# Refining a minibinder against an AB hydrolase-1 domain-containing protein

The target is an AB hydrolase-1 domain-containing protein from Selaginella moellendorffii.

Target sequence: MDLDYVKVGDGRLVAFRELGCPREAASRSLLVLHGLGSSRIAAIPGVRQELLEEFGVRLVAIDRAGYGKSDPDPNQTLRSSAVDLEAIIDKLELGRRVWLLGYSGGAGYCWAAARYIPHKIHGIALWAPVGNYWWKVSKLFP

Starting minibinder: MSEKKSEEIIKELSKESGVSEDIVRKIFENFLDYAKEEGLDIEEFGKEVEKLRKELKLPAAIIIVGSSNIYDLILIFLFLLIEIVKDN

Predicted structure:
């Protein structure tokens, strides 16, 4: 699938790509936050179109603010990152709750979501995360 | 890695996660086949699966894999999918 764009609340554009089930066929959603320098996430190692389809998964990978084709956010905070994610989840109709996967520098978005929009996520998965915000969010997931 | 070892891993993942053996097998075999296609060391793949299985203690709402090696890059999706498919 080709690159597409979604507008967040302050008018900035966020670029994204999709893999797996289209919206109408998906029963589950996964939102992927890339690491530094990864502006062309076309494939994730071992994750095949057929596997995602079999389990009803819609996978959306975004370019983080200021990376790839996404507009920069010069005043970015954890809160603004979470607001961006909530807008993306709502506008792309990813469902009531989503799973998040963060690679390295993308982990900040996952921690932001856990901190500020926990009601929109099922959980988070982090590979080699940069920064550890567990002490700030662990009480939100009893 | 032998078929016997693979079956043991699948059974333990199923037991611990509560996801059926059929589903776990499909997920596990997808990533094992990928590792084979990429020419990765299959014995090391199996060792890393066992290491992560014990460390992550599924089911979990937060999965953290701190290592940056290639096996963990592949395997975080294996464990994540097991969690994802569990959610009804």
């Amino acid at each position: 699938m080709d690159l597409d764009y979604v507008k967040v609340g302050d008018g900035r554009l966020v670029a994204f790509r999709e893999l797996g089930c289209p919206r109408e066929a998906a029963s589950r959603s996964l939102l992927v936050l890339h690491g530094l320098g990864s502006s062309r996430i076309a494939a994730i190692p071992g994750v095949r179109q057929e596997l995602l389809e079999e389990f009803g998964v819609r996978l959306v990978a975004i370019d983080r603010a200021g990376y790839g084709k996404s507009d920069p956010d010069p005043n970015q905070t954890l809160r603004s990152s979470a607001v961006d994610l909530e807008a993306i989840i709502d506008k792309l109709e990813l469902g009531r709750r989503v799973w998040l996967l963060g690679y390295s520098g993308g982990a900040g978005y996952c921690w932001a979501a856990a901190r500020y929009i926990p009601h929109k996520i099922h959980g988070i998965a982090l590979w080699a995360p940069v920064g550890n915000y567990w002490w700030k969010v662990s009480k939100l997931f009893p | 890695m032998s078929e016997k070892k693979s079956e043991e891993i699948i059974k333990e993942l199923s037991k611990e996660s509560g996801v059926s053996e059929d589903i776990v097998r499909k997920i596990f075999e997808n990533f094992l086949d990928y590792a084979k296609e990429e020419g990765l060391d299959i014995e090391e793949f199996g060792k890393e699966v066992e290491k992560l299985r014990k460390e992550l203690k599924l089911p979990a709402a937060i999965i953290i894999v701190g290592s940056s090696n290639i096996y963990d890059l592949i395997l975080i999706f294996l464990f994540l999918l097991i969690e994802i498919v569990k959610d009804n």

The structures and binding effects described here all came from computational prediction, so they are plausible estimates rather than measurements.

## The binder's strand and the helix beside it

Step 1 replaced V with I at position 65, in the binder's strand. The valine formed backbone hydrogen bonds with target L126 and A128. Computed binding went up, and this variant became the template, the best design so far and the basis for further replacements. I65 made the same bonds, so the contacts did not explain the gain.

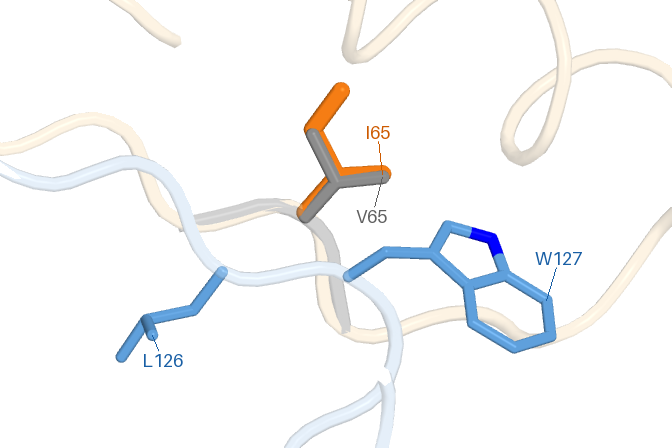
V to I at position 65 near target L126 and W127, with the old side chain gray, the new one orange and target residues blue. Here and below, any dashes link polar atoms that lie close in one sampled model; the text counts only contacts that most of the models share.

Step 2 combined I to K at position 65 with F to R at position 77. I65 paired with the target backbone, while F77, in the binder's C-terminal helix, packed against target L30, I44, V47, L52, L59 and L101. The pair was predicted to weaken binding greatly and was dropped. K65 preserved the backbone bonds, but R77 touched only L101. Trading an aromatic ring for a charge in this hydrophobic pocket was the likelier cause, though the lysine may have contributed.

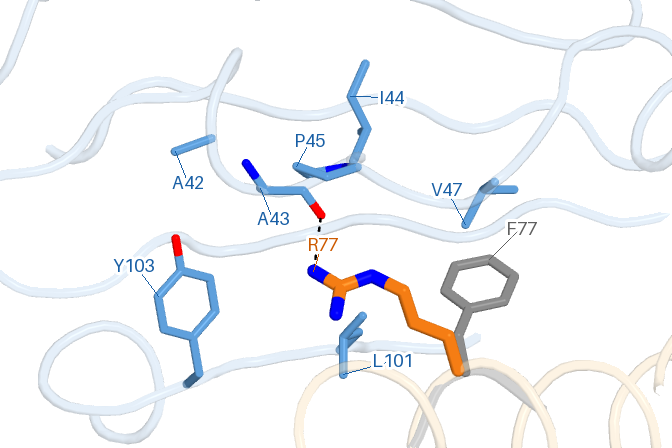
F to R at position 77, with target I44, P45, V47, L101 and Y103.

Step 3 tried L to M at position 73 and F to H at position 77. L73 lay against target P45, Y103 and W127, next to the pocket holding F77. Predicted affinity was about the same, so the template stayed. M73 touched only W127, while H77 contacted I44 and P45 and hydrogen-bonded to Y103. The histidine may have made up for lost packing by taking over some of the leucine's partners.

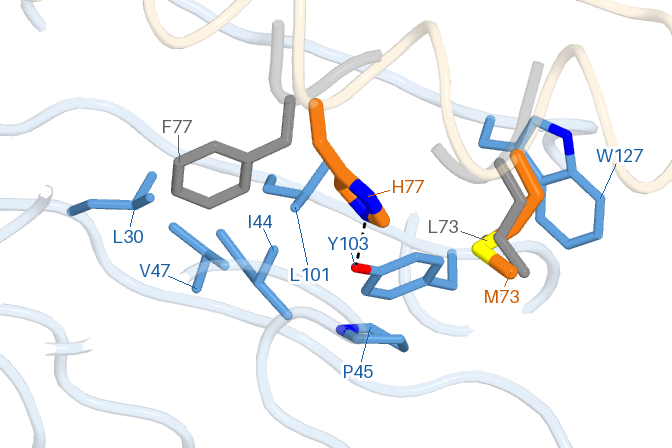
L to M at position 73 and F to H at position 77, with target I44, P45, Y103 and W127.

In step 4, the replacements were I to Q at position 76 and D to A at position 87. I76 covered target L101, A125, L126 and W127, whereas D87 only grazed R28 and W99. Computed binding fell sharply, and neither was kept. The binder shifted, leaving Q76 without a stable partner, although A87 touched target H122. A polar amide probably suited the nonpolar surface under position 76 poorly, but it was not tested alone.

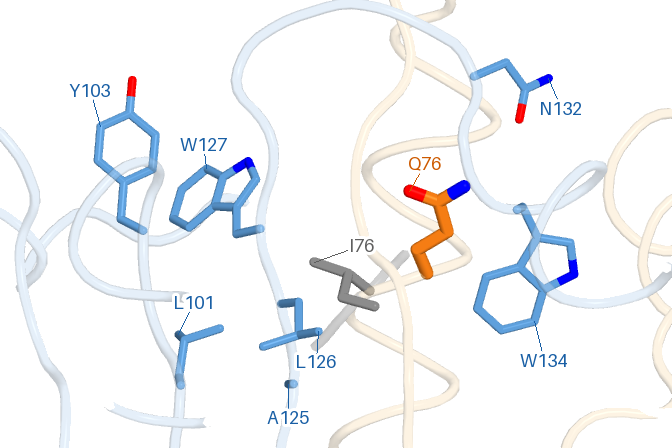
I to Q at position 76, with target L101, A125, L126 and W127.

Step 5 introduced L to K at position 73 and F to M at position 77, again changing the leucine on target P45, Y103 and W127 and the ring in the neighboring pocket. This combination was predicted to stabilize the complex and became the template. K73 retained all three partners, and M77 packed against target L30 and V47. Lysine can lay its hydrocarbon stem along aromatic rings while its charge reaches water, and flexible methionine may have fitted more easily than phenylalanine. The benefit could not be assigned to either one.

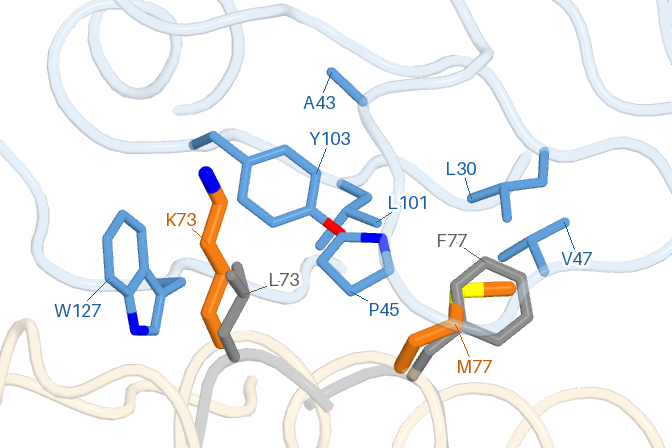
L to K at position 73 and F to M at position 77, with target L30, P45, V47, Y103 and W127.

## The surface around target F55 and W99

Step 6 paired I to L at position 23 with E to S at position 83. I23 rested on target F55, and E83 on target W99. Predicted affinity was much lower, and the variant was discarded. It could not be placed reliably on the target, so its contacts were unknown. Serine may have been too short to cover the tryptophan, though the change in branching at position 23 could also have mattered.

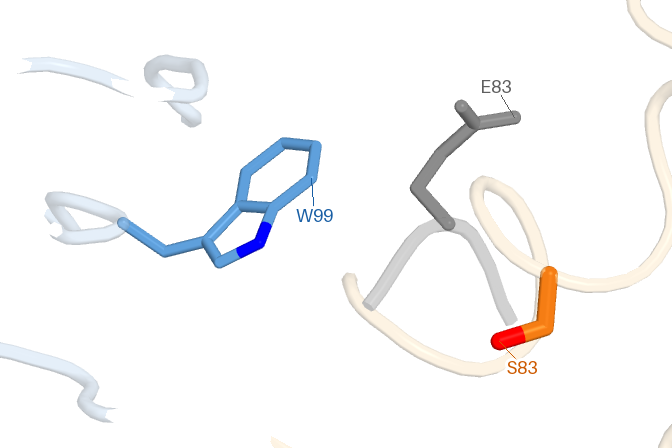
E to S at position 83 beside target W99, with the variant overlaid on the template's pose.

Step 7 made a single replacement, L to E at position 80. The leucine sat among target L30, W99, L101 and A125. Glutamate was predicted to destabilize the complex severely and was rejected. No dependable binding arrangement emerged. Burying a carboxylate among nonpolar groups strips away its water without offering a compensating charge, which probably accounted for the loss.

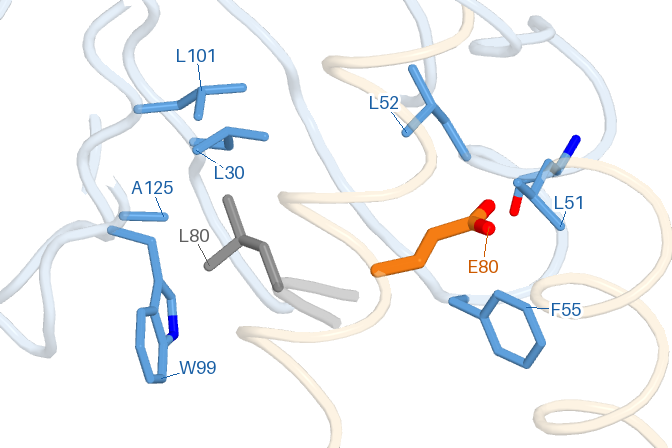
L to E at position 80, overlaid on the template's pose, with target L30, W99, L101 and A125.

## The surface around target P129 and its neighbors

Step 8 changed G to M at position 66 and D to V at position 72. G66 only brushed target A128 and P129, and D72 scarcely reached W127. Computed binding hardly moved, and the template was retained. M66 gained packing against target P129 and Y133, while V72 remained peripheral. Extra contact at the rim may have been worth little, or the two effects may have canceled.

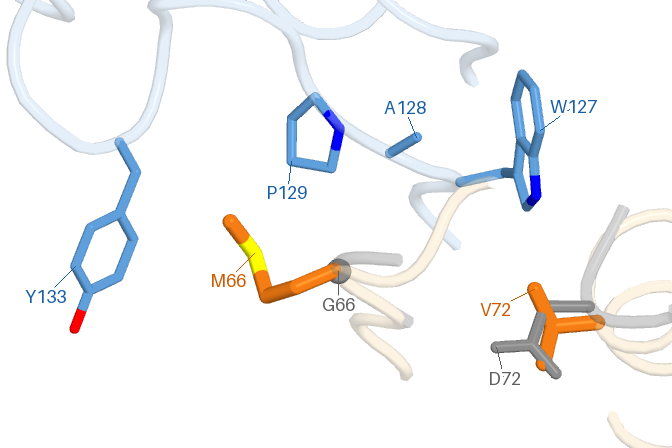
G to M at position 66 and D to V at position 72, with target W127, A128, P129 and Y133.

Step 9 brought together I to F at position 64 and E to I at position 83. I64 contacted target W111, L126, P129 and W134, and E83 lay on W99. Together they were predicted to weaken binding markedly, and they were set aside. F64 lost W111, while I83 still touched W99. Elsewhere, binder N30 lost its hydrogen bond to target R48, and binder S68 and K73 each lost an aromatic partner. Either replacement might have disturbed the wider fit.

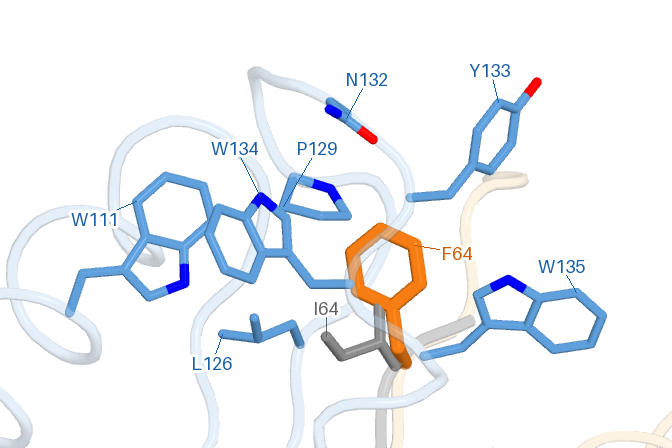
I to F at position 64, with target W111, L126, P129 and W134.

Step 10 tested Y to K at position 34 with L to F at position 80. Y34 covered target P45 and G46, and L80 occupied the site formed by L30, W99, L101 and A125. Computed binding dropped steeply, leaving the template in place. The binder moved, and K34 found no lasting contact, although F80 kept all four partners. Losing the tyrosine's flat surface, crowding position 80, or both could have displaced it.

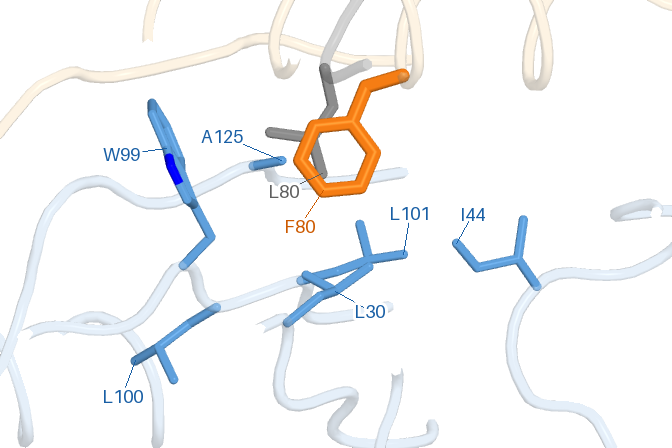
L to F at position 80, with target L30, W99, L101 and A125.

Step 11 applied I to F at position 64 alone, replacing the isoleucine that touched target W111, L126, P129 and W134. Predicted affinity was essentially unchanged, and the isoleucine stayed. F64 contacted only L126 and P129, so the two tryptophan contacts appeared dispensable here. This suggested that the loss in step 9 came from isoleucine at position 83, either alone or together with F64.

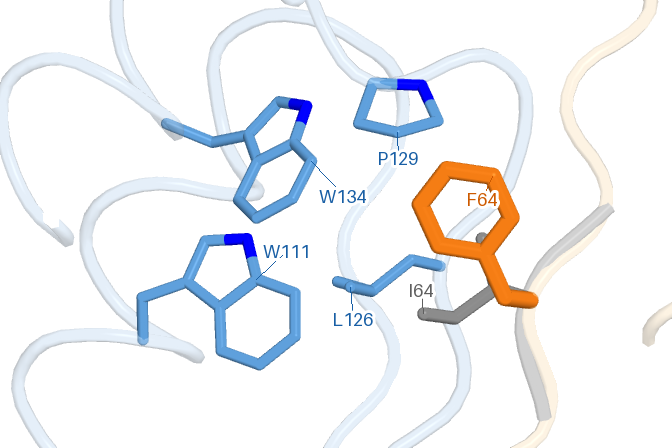
I to F at position 64, with target W111, L126, P129 and W134.

Step 12 used I to V at position 64 and I to M at position 76. I64 had the same four partners, and I76 lay over target L101, A125, L126 and W127. The pair was predicted to destabilize the complex and was not adopted. V64 kept only L126 and P129, much as F64 had, while M76 retained all its neighbors, so the contacts gave no clear explanation. Valine may have filled too little space, or methionine may have packed less snugly than isoleucine.

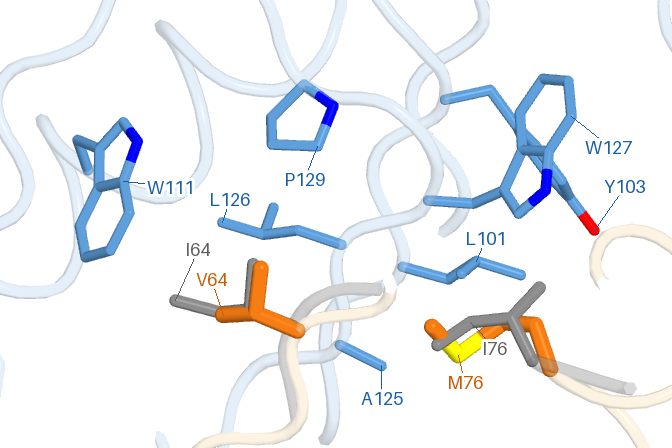
I to V at position 64 and I to M at position 76, with target L101, W111, L126, W127 and P129.

## From target R28 to the G46 loop and W127

Step 13 substituted I to P at position 84, near the end of the binder's C-terminal helix. I84 packed against target R28, L30 and W99, and its backbone hydrogen-bonded to R28. Predicted affinity was far lower, and proline was rejected. The variant had no trustworthy placement on the target. Proline lacks the backbone NH that a helix needs, so it likely distorted this turn as well as removing hydrophobic bulk.

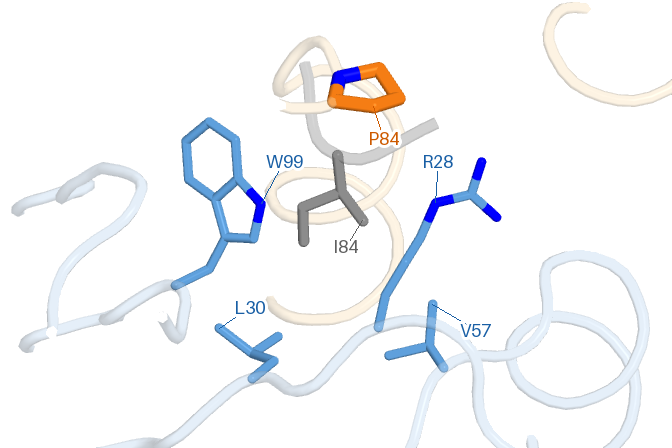
I to P at position 84, overlaid on the template's pose, with target R28, L30, V57 and W99.

Step 14 returned to the strand with I to F at position 65, whose backbone bonded to target L126 and A128. Computed binding stayed level, so I65 remained. F65 kept both bonds, and binder N69 gained a backbone hydrogen bond to target W127. Valine, isoleucine, lysine and phenylalanine had all preserved the pairing, suggesting that this position engaged the target mainly through its backbone.

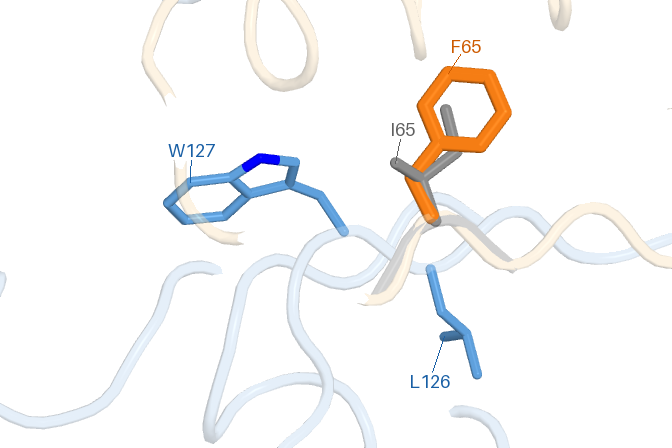
I to F at position 65, with target L126 and W127.

Step 15 combined D to N at position 72 with M to L at position 77. D72 was at the fringe of target W127, and M77 touched L30 and V47. The pair was predicted to have little effect on binding and was not carried forward. N72 stayed marginal, and L77 contacted only V47. The pocket apparently accepted another medium-sized hydrophobic residue.

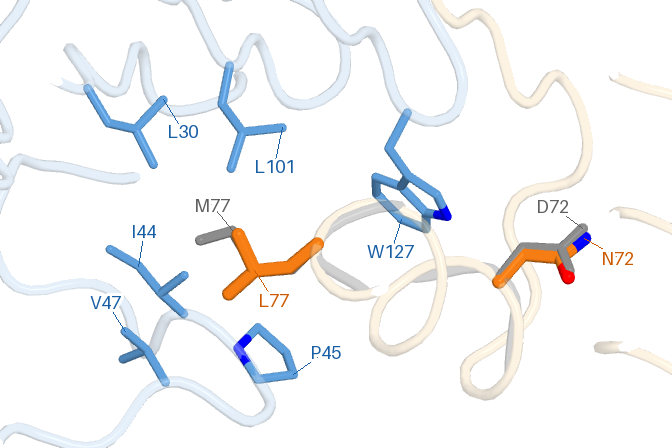
D to N at position 72 and M to L at position 77, with target L30, V47 and W127.

Step 16 made two replacements, F to N at position 31 and I to L at position 84. F31 packed against target G46 and L51, while I84 contacted R28, L30 and W99 and bonded to R28 through its backbone. They were predicted to strengthen binding, giving a new template. N31 hydrogen-bonded to the backbone of G46, and binder N30 switched from that backbone to the backbone of target R48. L84 lost the bond to R28 but kept its packing and added V57. A better polar match to the loop, leucine's different reach, or both may have helped.

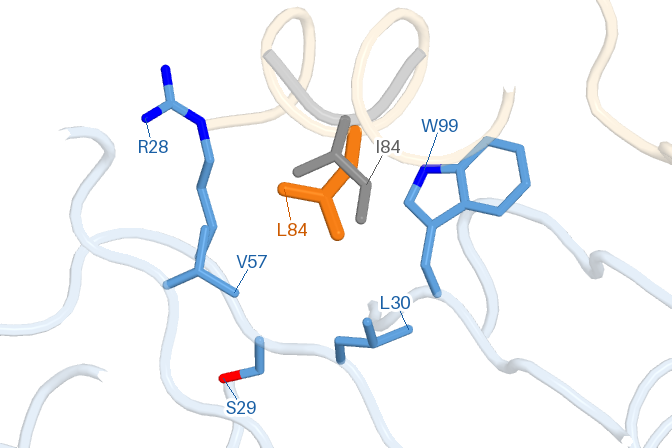
I to L at position 84, with target R28, L30, V57 and W99.

Step 17 tried Y to H at position 34 and L to K at position 84. Y34 lay on target P45 and G46, and L84 among R28, L30, V57 and W99. Computed binding went down drastically, and both were dropped. The binder adopted a different pose in which neither new residue held a contact. Lysine would have brought a positive charge into a largely hydrophobic site beside an arginine, and histidine offered a smaller ring than tyrosine, so either could have been responsible.

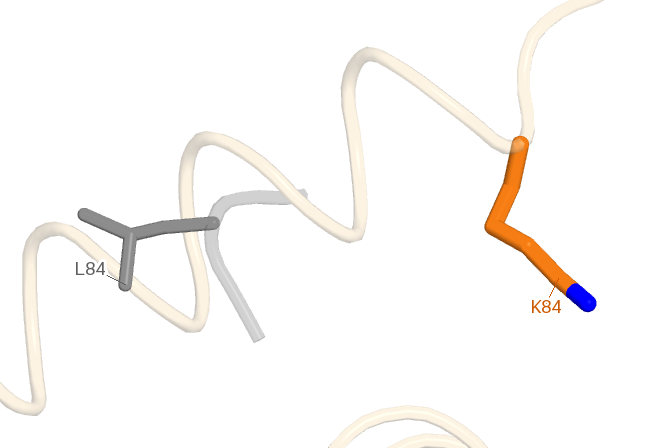
L to K at position 84, with the old binder overlaid on the new pose and no target residue near enough to draw.

Step 18 paired K to I at position 26 with M to F at position 77. K26 packed against target E54 and F55 and formed a salt bridge with E54, while M77 touched L30, G46 and V47. Predicted affinity was much lower, and the template stood. The binder's position on the target became too uncertain to assign contacts. Isoleucine could not form the salt bridge, making it a plausible cause. Phenylalanine had fitted at position 77 earlier, but it may have suited this template less well.

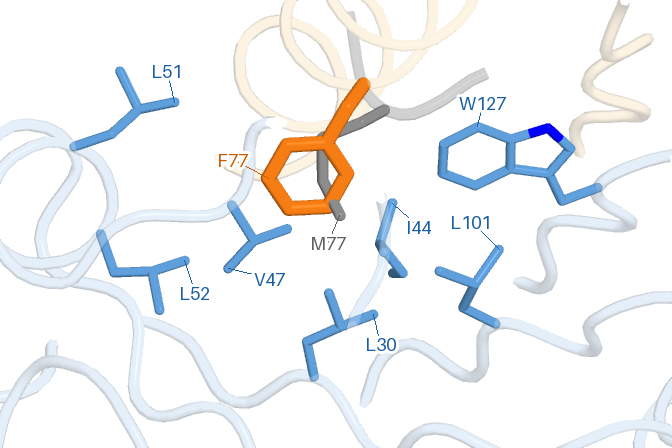
M to F at position 77, with target L30, I44, V47 and L101.

## The interface as a whole

The best design came from step 16. It carried F to N at position 31, V to I at position 65, L to K at position 73, F to M at position 77 and I to L at position 84. Its interface was modeled with confidence, and its predicted affinity was much higher than that of the starting design.

Final minibinder: MSEKKSEEIIKELSKESGVSEDIVRKIFENNLDYAKEEGLDIEEFGKEVEKLRKELKLPAAIIIIGSSNIYDKILIMLFLLIELVKDN

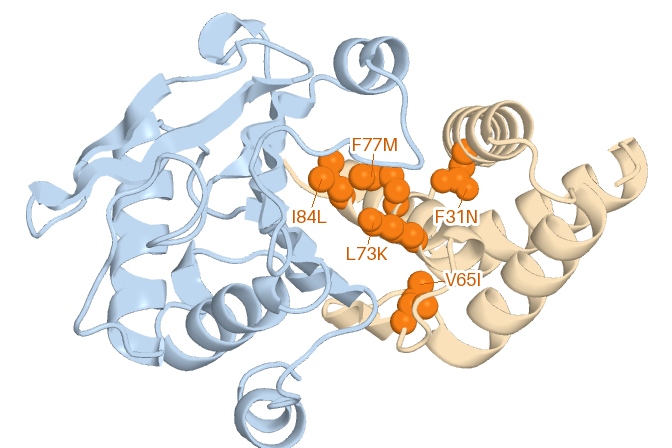
The final complex, with the target pale blue, the binder pale orange and the side chains that differ from the start as orange spheres.

The predictions favored a binder that paired a strand with target I124, L126 and A128 through the backbone of positions 61, 63 and 65, with isoleucine at 65. Beside it, they favored a nonpolar helical face against target L30, V47, W99, L101 and A125: isoleucine at 76, methionine or leucine at 77, and leucine at 80 and 84. Lysine suited position 73, over target Y103 and W127, while changes at 66 and 72 offered no evident gain.

Around that core, the preferred design had N30 and N31 bonding to the backbone of the target's G46 to R48 loop, Y34 on target P45 and G46, K26 paired with target E54, and E83 against target W99. Support for these came from contacts and paired replacements, so their individual importance remained uncertain. The predictions argued most directly against glutamate at 80 and proline at 84. More tentatively, they disfavored a positive charge at 77 or 84, a polar residue at 76, and giving up K26, Y34 or E83.